# Fitting an antibody to a charged helical surface

A surface that mixes charged and greasy side chains poses a double problem: a binder must cover the nonpolar patches without leaving nearby polar groups short of partners. The target here, a nonstructural protein from an unclassified member of the Microviridae, presents such a surface, mostly on helices. The binder is an antibody Fv.

Target sequence: MKTWNVRDQTDTTLATTLARTYKEIEATYKHVRTAATIEDAEFYIDMVFRKKAFANDIEMEQIRRRINNGEEE

Starting antibody: VH: EVQLVESGGGLVKPGGSLRLSCAASGFNIGEYYMSWVRQTPEKRLEWVATIGNLRRRKYFPDSVQGRFTISRDNAKNSLYLQMNSLRAEDTAVYYCAREQFMPMSLVFDSWGQGTTVTVSS VL: DIVMTQTPLSLSVTPGQPASISCKSSQSLDLDDDLSSVNWYLQKPGQSPQLLIYLTQDRDSGVPDRFSGSGSGTDFTLKISRVEAEDVGVYYCLQTWFLPFTFGGGTKVEIK

The two are predicted to dock like this:
């Protein structure tokens, strides 16, 4: 199994994936509100942290590409 | 190459305890959430436990909550499952699995060969 | 808990013919019309499970393109366009959107 790598993705895929990740963060927060136990709520909060870290990886790659494009102008 | 090798299974009487081990190689266990998944004699797959990486938070289904605990030793690159108060319904093949966060999906991307636990009088 | 119901329980398929496996969840797994976190695993005889499909339709690396996944809401399908001998085993769906994670009951695929 190959790891999904931000550097291998198109600009369009990065943007689409980032938008989807933000929607998942919001939906995961809804799971926190409806969790039956504090342990379940902690799991969903942990998932929010993991999704935010993933979104940050995408954003950092988008920034790197923007800087490189500006240098080539 | 990613490899997971379970050990510690065996025959145990109801109410007894067992400790399962999972030796990982080809990757650093400390970078991943790790899980145990079991397969019953009826071939049903059941998630049993997950342990986080940095915060080492532990998650369990109700069926094993309070009886099982999960731990890891990152220096030995190993994962453990302590099973207490065992019941007949805990009889299964226990798999160690690496949990991966794929794009917007959580998967078990690597599994060991399994170790058999039999709980019987 | 989310119940994942697989049908059929078993399939006997002539080599080269298509196969279709259904997995139905007890609650919607949708995220605002986006793809759901439903995975498919194959356990070949004598082996541990292996990932085939994640996020409903995305093939894992090295999985042949004769495998395809689809679905939304509560209804999910794995299709094999032309079954080969190496495709024999038990197929499981898994949802990872709600805790606890729950597998389907499995579908055994065999060659007749």
């Amino acid at each position: 199994m190959k790891t999904w790598n931000v550097r291998d993705q198109t600009d369009t895929t990065l943007a689409t994936t980032l938008a989807r990740t933000y929607k998942e963060i919001e939906a995961t927060y809804k799971h926190v509100r409806t969790a039956a136990t504090i342990e379940d709520a902690e799991f969903y909060i942990d998932m929010v942290f993991r999704k935010k870290a993933f979104a940050n990886d995408i954003e950092m790659e988008q920034i790197r590409r923007r800087i490189n494009n500006g240098e080539e102008e | 190459e990613v490899q997971l090798v379970e050990s510690g299974g065996g025959l145990v009487k109801p109410g007894g305890s067992l400790r399962l081990s999972c030796a990982a190689s080809g990757f650093n266990i400390g970078e991943y959430y790790m899980s145990w998944v079991r397969q019953t004699p009826e071939k049903r797959l059941e998630w049993v436990a997950t342990i986080g990486n940095l915060r080492r938070r532990k998650y369990f289904p109700d069926s094993v909550q309070g009886r099982f605990t999960i731990s890891r030793d990152n220096a030995k690159n190993s994962l453990y499952l302590q099973m207490n108060s065992l019941r007949a319904e805990d009889t299964a093949v226990y798999y160690c699995a690496r949990e991966q966060f794929m794009p917007m999906s959580l998967v078990f991307d690597s599994w060991g060969q399994g170790t058999t636990v039999t709980v019987s009088s | 808990d989310i119940v994942m119901t697989q049908t059929p329980l078993s399939l006997s398929v002539t080599p080269g013919q298509p196969a279709s496996i259904s997995c139905k969840s007890s609650q919607s797994l949708d995220l605002d019309d986006d793809l759901s976190s439903v995975n498919w695993y194959l356990q070949k005889p004598g082996q541990s499970p292996q990932l085939l499909i994640y996020l409903t339709q995305d093939r894992d690396s090295g999985v042949p393109d004769r495998f395809s996944g689809s679905g939304s809401g509560t209804d999910f399908t794995l299709k094999i366009s032309r079954v080969e001998a190496e495709d024999v085993g038990v197929y499981y769906c898994l949802q990872t959107w709600f805790l606890p994670f729950t597998f389907g009951g499995g579908t055994k695929v065999e060659i007749k």

All structures here are computed, so every effect on binding is a prediction rather than a measurement. Numbering is sequential along each chain. Antibody residues are labelled heavy or light, and unlabelled residues belong to the target.

At the outset, heavy Y33 and heavy Y59 hydrogen-bond to D46, heavy E99 forms a salt bridge with R50, and the light chain lies against R20, H31 and F43. Each trial is compared with the baseline, the best design so far.

## Trial 1: light W97E

Light W97E, in CDR-L3, is predicted to be tolerated. The tryptophan packs against A27 and H31 and hydrogen-bonds to H31. Glutamate keeps a hydrogen bond there but loses the packing and brings negative charge close to E24. The contacts do not explain why this costs so little. The baseline is unchanged.

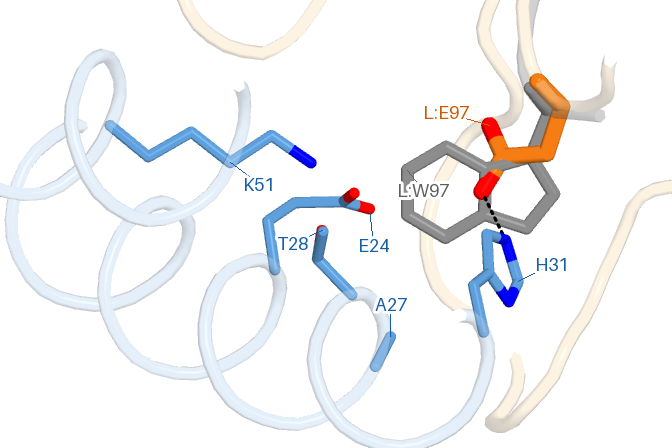
Light W97E near target E24, A27 and H31, with the old side chain gray, the new one orange and target residues blue. The close-ups each come from a single predicted structure, whose polar contacts are dashed; only those that persist from model to model count as bonds in the text.

## Trial 2: heavy P103G

The prediction for heavy P103G, in CDR-H3, is that it is tolerated. Proline rests on W4 and F54, whereas glycine, lacking a side chain, only grazes them and T17. The proline's packing therefore seems to contribute little. The swap is not kept.

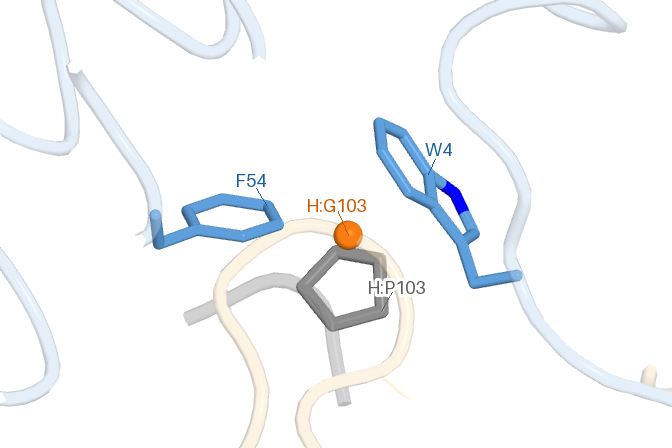
Heavy P103G with target W4 and F54.

## Trial 3: heavy M104T

Heavy M104T is predicted to be advantageous. Methionine in this CDR-H3 position lies against R20 and E24. Threonine packs against T21, E24 and F54, hydrogen-bonds to E24 and makes a backbone hydrogen bond with K51. The gain plausibly comes from giving the E24 carboxylate a donor, which methionine's side chain cannot supply. This design becomes the baseline.

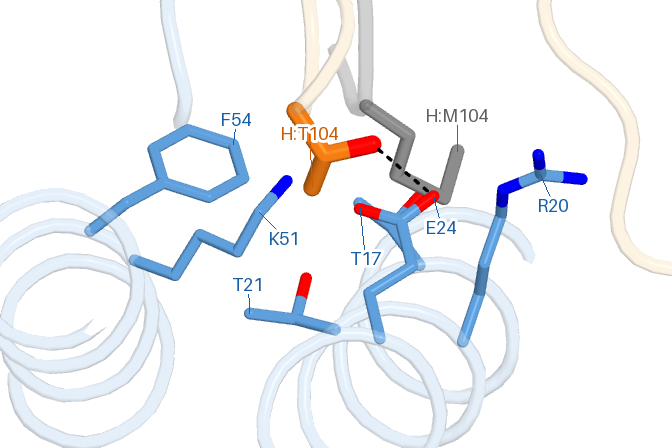
Heavy M104T among target R20, T21, E24, K51 and F54.

## Trial 4: heavy Y33W

In CDR-H1, heavy Y33W is predicted to be tolerated. Both rings pack against D46 and R50. Tryptophan gives up the tyrosine's hydrogen bond to D46 but reaches F43, so added packing may offset the lost bond. Tyrosine stays.

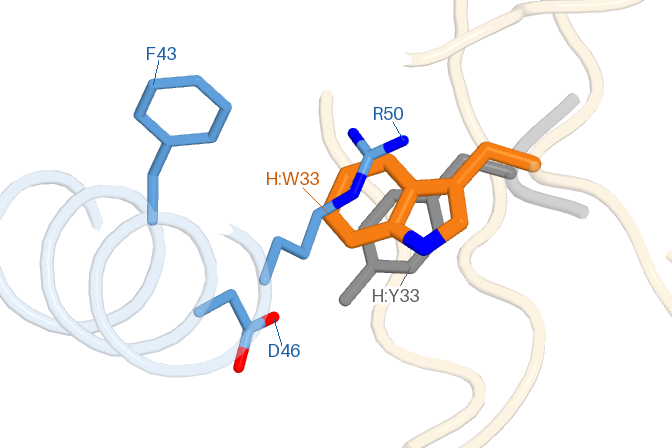
Heavy Y33W beside target F43, D46 and R50.

## Trial 5: heavy T104H

Heavy T104H is predicted to make no real difference. Histidine gives up the contacts with K51 and F54 and adds T17 and R20, while still touching T21 and hydrogen-bonding to E24. That shared bond suggests that a donor matters more here than a particular shape. The baseline retains threonine.

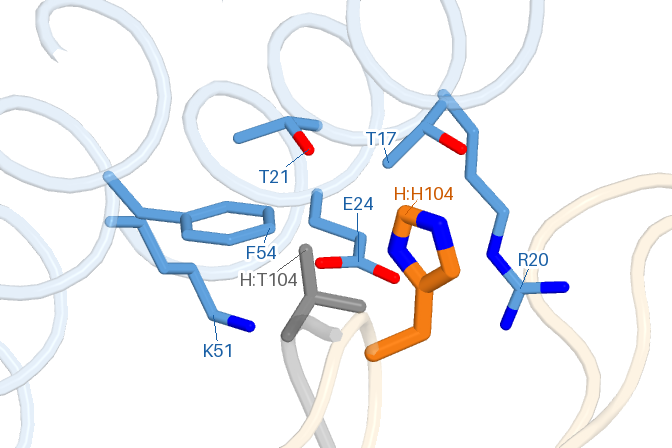
Heavy T104H with target T17, R20, T21 and E24.

## Trial 6: heavy P103R

Replacing proline with arginine, heavy P103R, is predicted to be advantageous. Arginine keeps the contact with W4, leaves F54, and both packs against and hydrogen-bonds to T17. Its neighbour, heavy T104, gains a hydrogen bond to R20 while losing K51 and F54.

A long, polar side chain probably helps by making a bond to T17 that neither proline nor glycine offers. The swap joins the baseline.

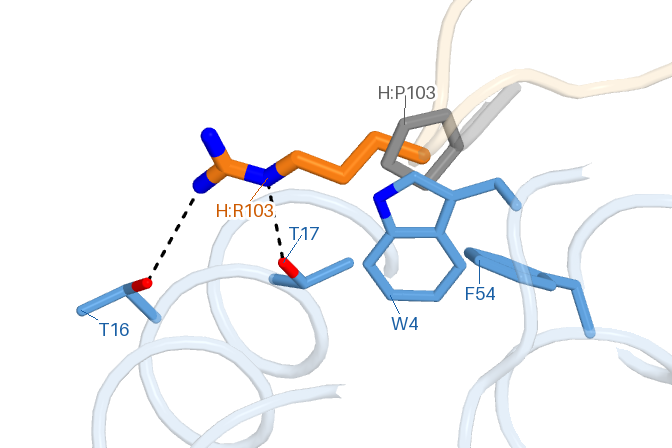
Heavy P103R near target W4, T17 and F54.

## Trial 7: heavy F101I + heavy R103P + heavy L106D

Together, heavy F101I + heavy R103P + heavy L106D are predicted to be severely damaging. Heavy I101 keeps R50 but loses the phenylalanine's contact with M47, and heavy P103 forfeits the bond to T17. Heavy D106 forms a salt bridge with R50, which the leucine only brushed, while heavy R57 loses its bridge to D46.

Undoing the arginine probably accounts for some of the loss, but the shares cannot be separated. A new salt bridge is no guarantee of improvement, and all three swaps are discarded.

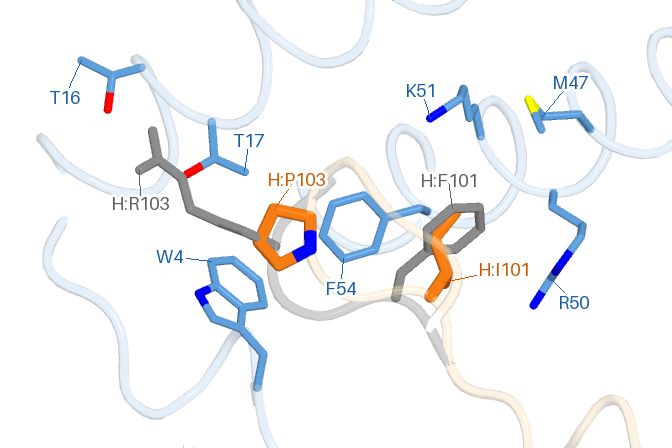
Heavy R103P and heavy F101I with target W4, T17, M47, R50 and F54.

## Trial 8: heavy F101W

Heavy F101W is predicted to be tolerated. The larger ring keeps the phenylalanine's contacts with M47 and R50 and extends to K51 and F54, while heavy T104 loses T21. There appears to be room for bulk but no net reward, so the baseline stands.

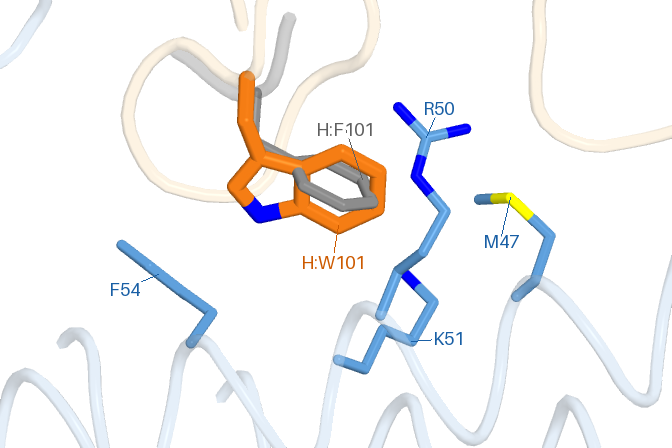
Heavy F101W against target M47, R50, K51 and F54.

## Trial 9: light F98Y

Adding a hydroxyl in CDR-L3 with light F98Y is predicted to be tolerated. Either ring packs against H31, and the hydroxyl finds no hydrogen-bond partner on the target, which may explain the indifference. The swap is set aside.

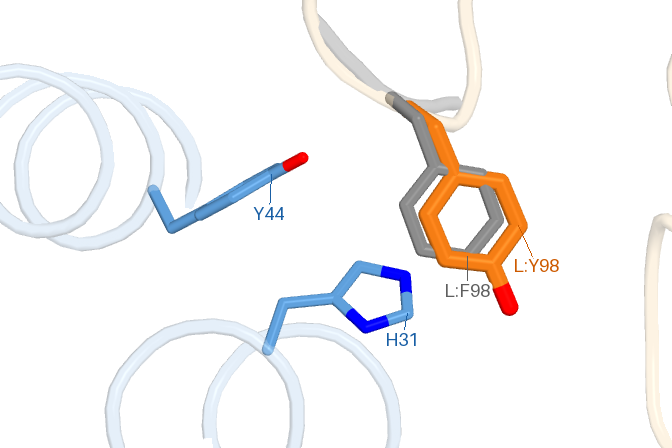
Light F98Y with target H31 and Y44.

## Trial 10: light F98V + light L99I + light F101Y

The CDR-L3 combination light F98V + light L99I + light F101Y is predicted to be advantageous. Light V98 withdraws to glancing contact with H31 and Y44, and light Y101 packs against F43 as phenylalanine did. Light I99 keeps the leucine's F43 contact and backbone hydrogen bond to Y44, and adds packing against D40 and Y44.

The isoleucine's wider contact is a candidate explanation, although this trial alone cannot assign credit. All three swaps enter the baseline.

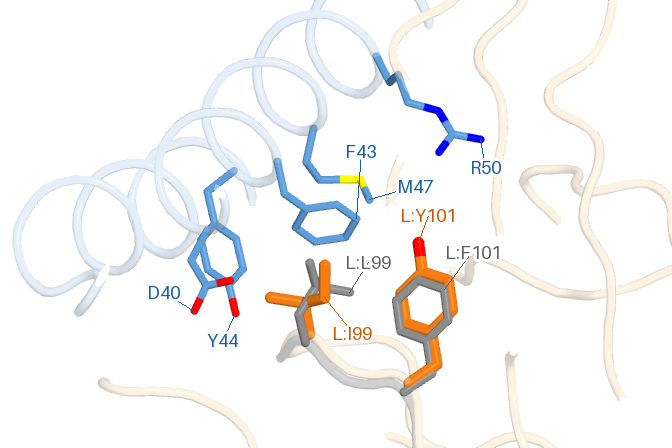
Light L99I and light F101Y near target D40, F43 and Y44.

## Trial 11: light I99L

On its own, the reversal light I99L is predicted to be damaging. Leucine still touches D40 and F43 and keeps the backbone bond, but no longer packs against Y44. Heavy Y59 also loses its hydrogen bond to D46.

Because the two residues are isomers, the difference probably lies in shape: isoleucine branches closer to the backbone and seems to fit better beside Y44. It remains in the baseline.

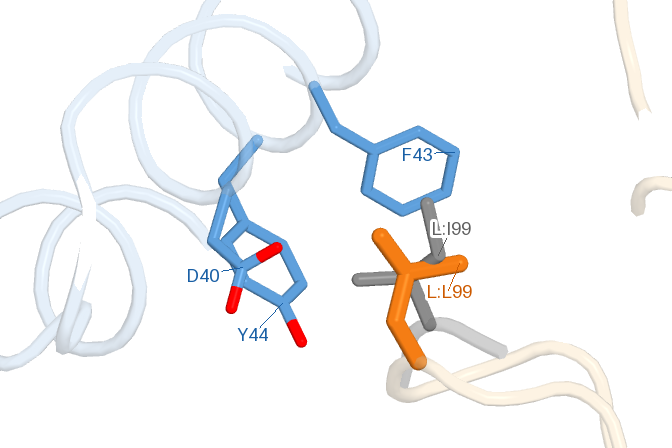
Light I99L beside target D40, F43 and Y44.

## Trial 12: light D58E + light V98F + light I99L

Light D58E + light V98F + light I99L is predicted to be damaging. Light position 58, in CDR-L2, makes no lasting target contact with either acid. Light F98 regains packing against H31, while light L99 loses it against D40 and Y44. The leucine is the likeliest cause, given its predicted cost alone. None of the swaps is kept.

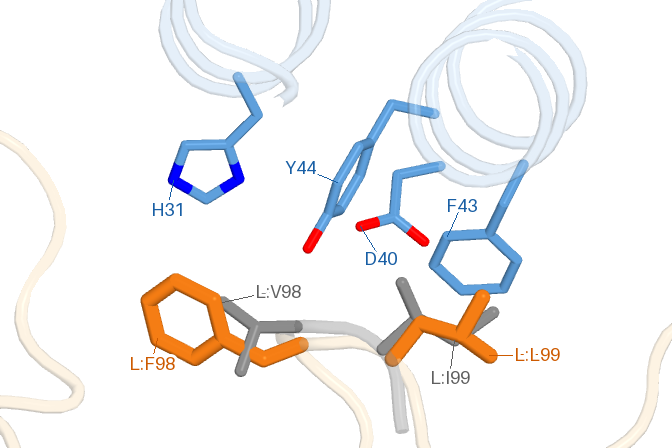
Light I99L and light V98F with target H31, D40, F43 and Y44.

## Trial 13: heavy E99D + light L29I + light L35F

For heavy E99D + light L29I + light L35F, the predicted effect is severely damaging. Heavy D99, though shorter, still forms the salt bridge with R50. In CDR-L1, light I29 loses a marginal contact with H31, and light F35 packs against R20, K23 and E24 like the leucine but lacks its backbone hydrogen bond to R20.

These modest changes do not readily explain so large a drop, and no one swap can be blamed. The baseline holds.

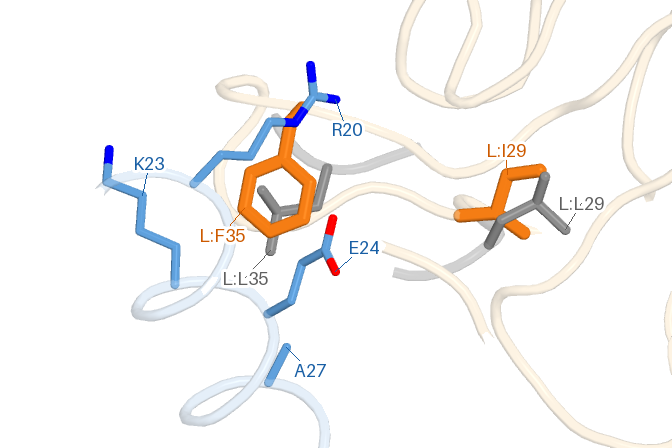
Light L35F and light L29I near target R20, K23, E24 and A27.

## Trial 14: light V98F

Taken alone, light V98F is predicted to be tolerated. Phenylalanine restores the packing against H31 that valine largely lacks, without a net benefit. This suggests that valine contributed little to the gain in trial 10 and supports isoleucine's role. Valine is carried forward.

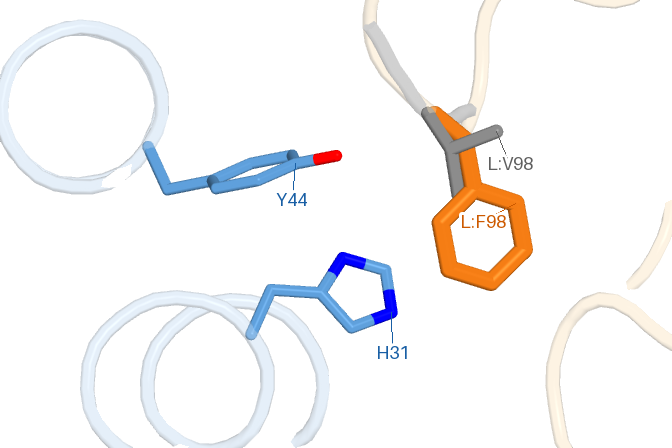
Light V98F with target H31 and Y44.

## Trial 15: heavy Y33W

On the current baseline, heavy Y33W is predicted to be tolerated once again. Tryptophan exchanges the D46 hydrogen bond for contact with F43, and heavy R57 and heavy Y59 stop packing against D46. The trade again looks even, and tyrosine is retained.

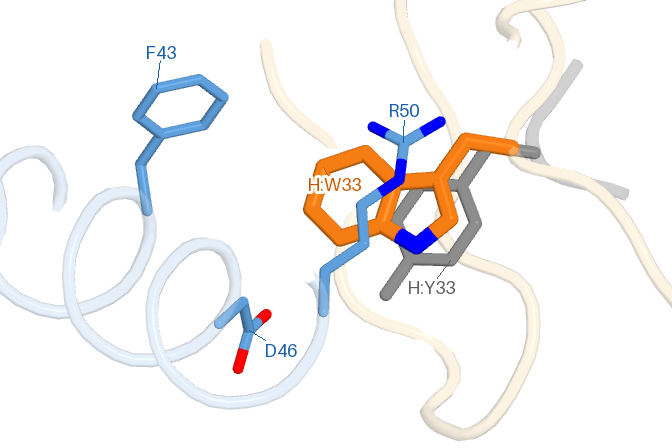
Heavy Y33W against target F43, D46 and R50.

## Trial 16: heavy R55E + light L31Y + light Y54I

As a group, heavy R55E + light L31Y + light Y54I are predicted to be tolerated. Heavy E55, in CDR-H2, loses the arginine's contact with F49, and light I54, in the framework, loses the tyrosine's contact with W4. In CDR-L1, light Y31 keeps K30 and H31 and adds packing and a hydrogen bond to T34. Gains and losses may cancel, or each may be minor. The baseline is unchanged.

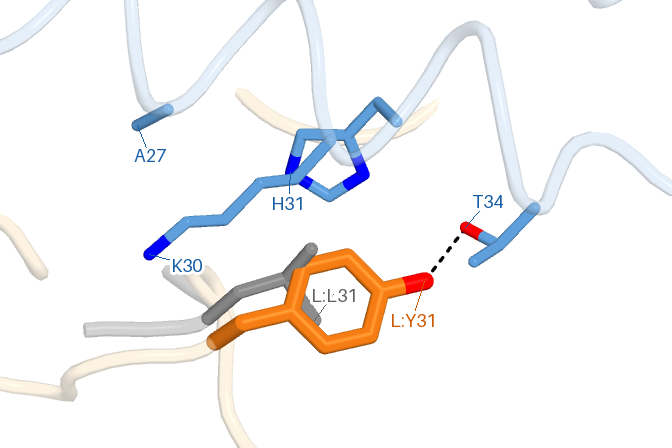
Light L31Y with target K30, H31 and T34.

## The resulting design

The best design comes from trial 10 and carries heavy M104T + heavy P103R + light F98V + light L99I + light F101Y. It is predicted to bind far better than the starting antibody, although confidence in the modelled interface is only moderate.

Final antibody: VH: EVQLVESGGGLVKPGGSLRLSCAASGFNIGEYYMSWVRQTPEKRLEWVATIGNLRRRKYFPDSVQGRFTISRDNAKNSLYLQMNSLRAEDTAVYYCAREQFMRTSLVFDSWGQGTTVTVSS VL: DIVMTQTPLSLSVTPGQPASISCKSSQSLDLDDDLSSVNWYLQKPGQSPQLLIYLTQDRDSGVPDRFSGSGSGTDFTLKISRVEAEDVGVYYCLQTWVIPYTFGGGTKVEIK

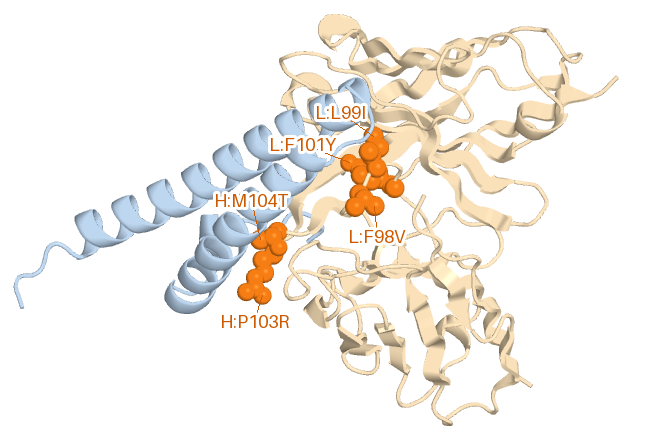
The final complex, with the target pale blue, the antibody pale orange and side chains that differ from the start as orange spheres.

## What this target wants from a binder

The predictions favor polar side chains at the tip of CDR-H3: arginine at heavy 103 to reach W4 and T17, and a donor such as threonine or histidine at heavy 104 for E24. At light 99 they favor isoleucine, fitted against D40, F43 and Y44.

Around these positions, the models retain aromatic rings at heavy 33, heavy 59 and heavy 101, covering the surface from F43 to F54. Heavy E99 pairs with R50, and light L35 lies along R20, K23 and E24, though neither is tested alone. Light 98 accepts valine, phenylalanine or tyrosine, and enlarging heavy 33 or heavy 101 to tryptophan brings no predicted gain.

The predictions argue against returning to proline at heavy 103, methionine at heavy 104 or leucine at light 99. They also disfavor, as combinations, heavy F101I + heavy R103P + heavy L106D and heavy E99D + light L29I + light L35F. On this surface they favor well-placed hydrogen bonds and closely matched shape over added bulk.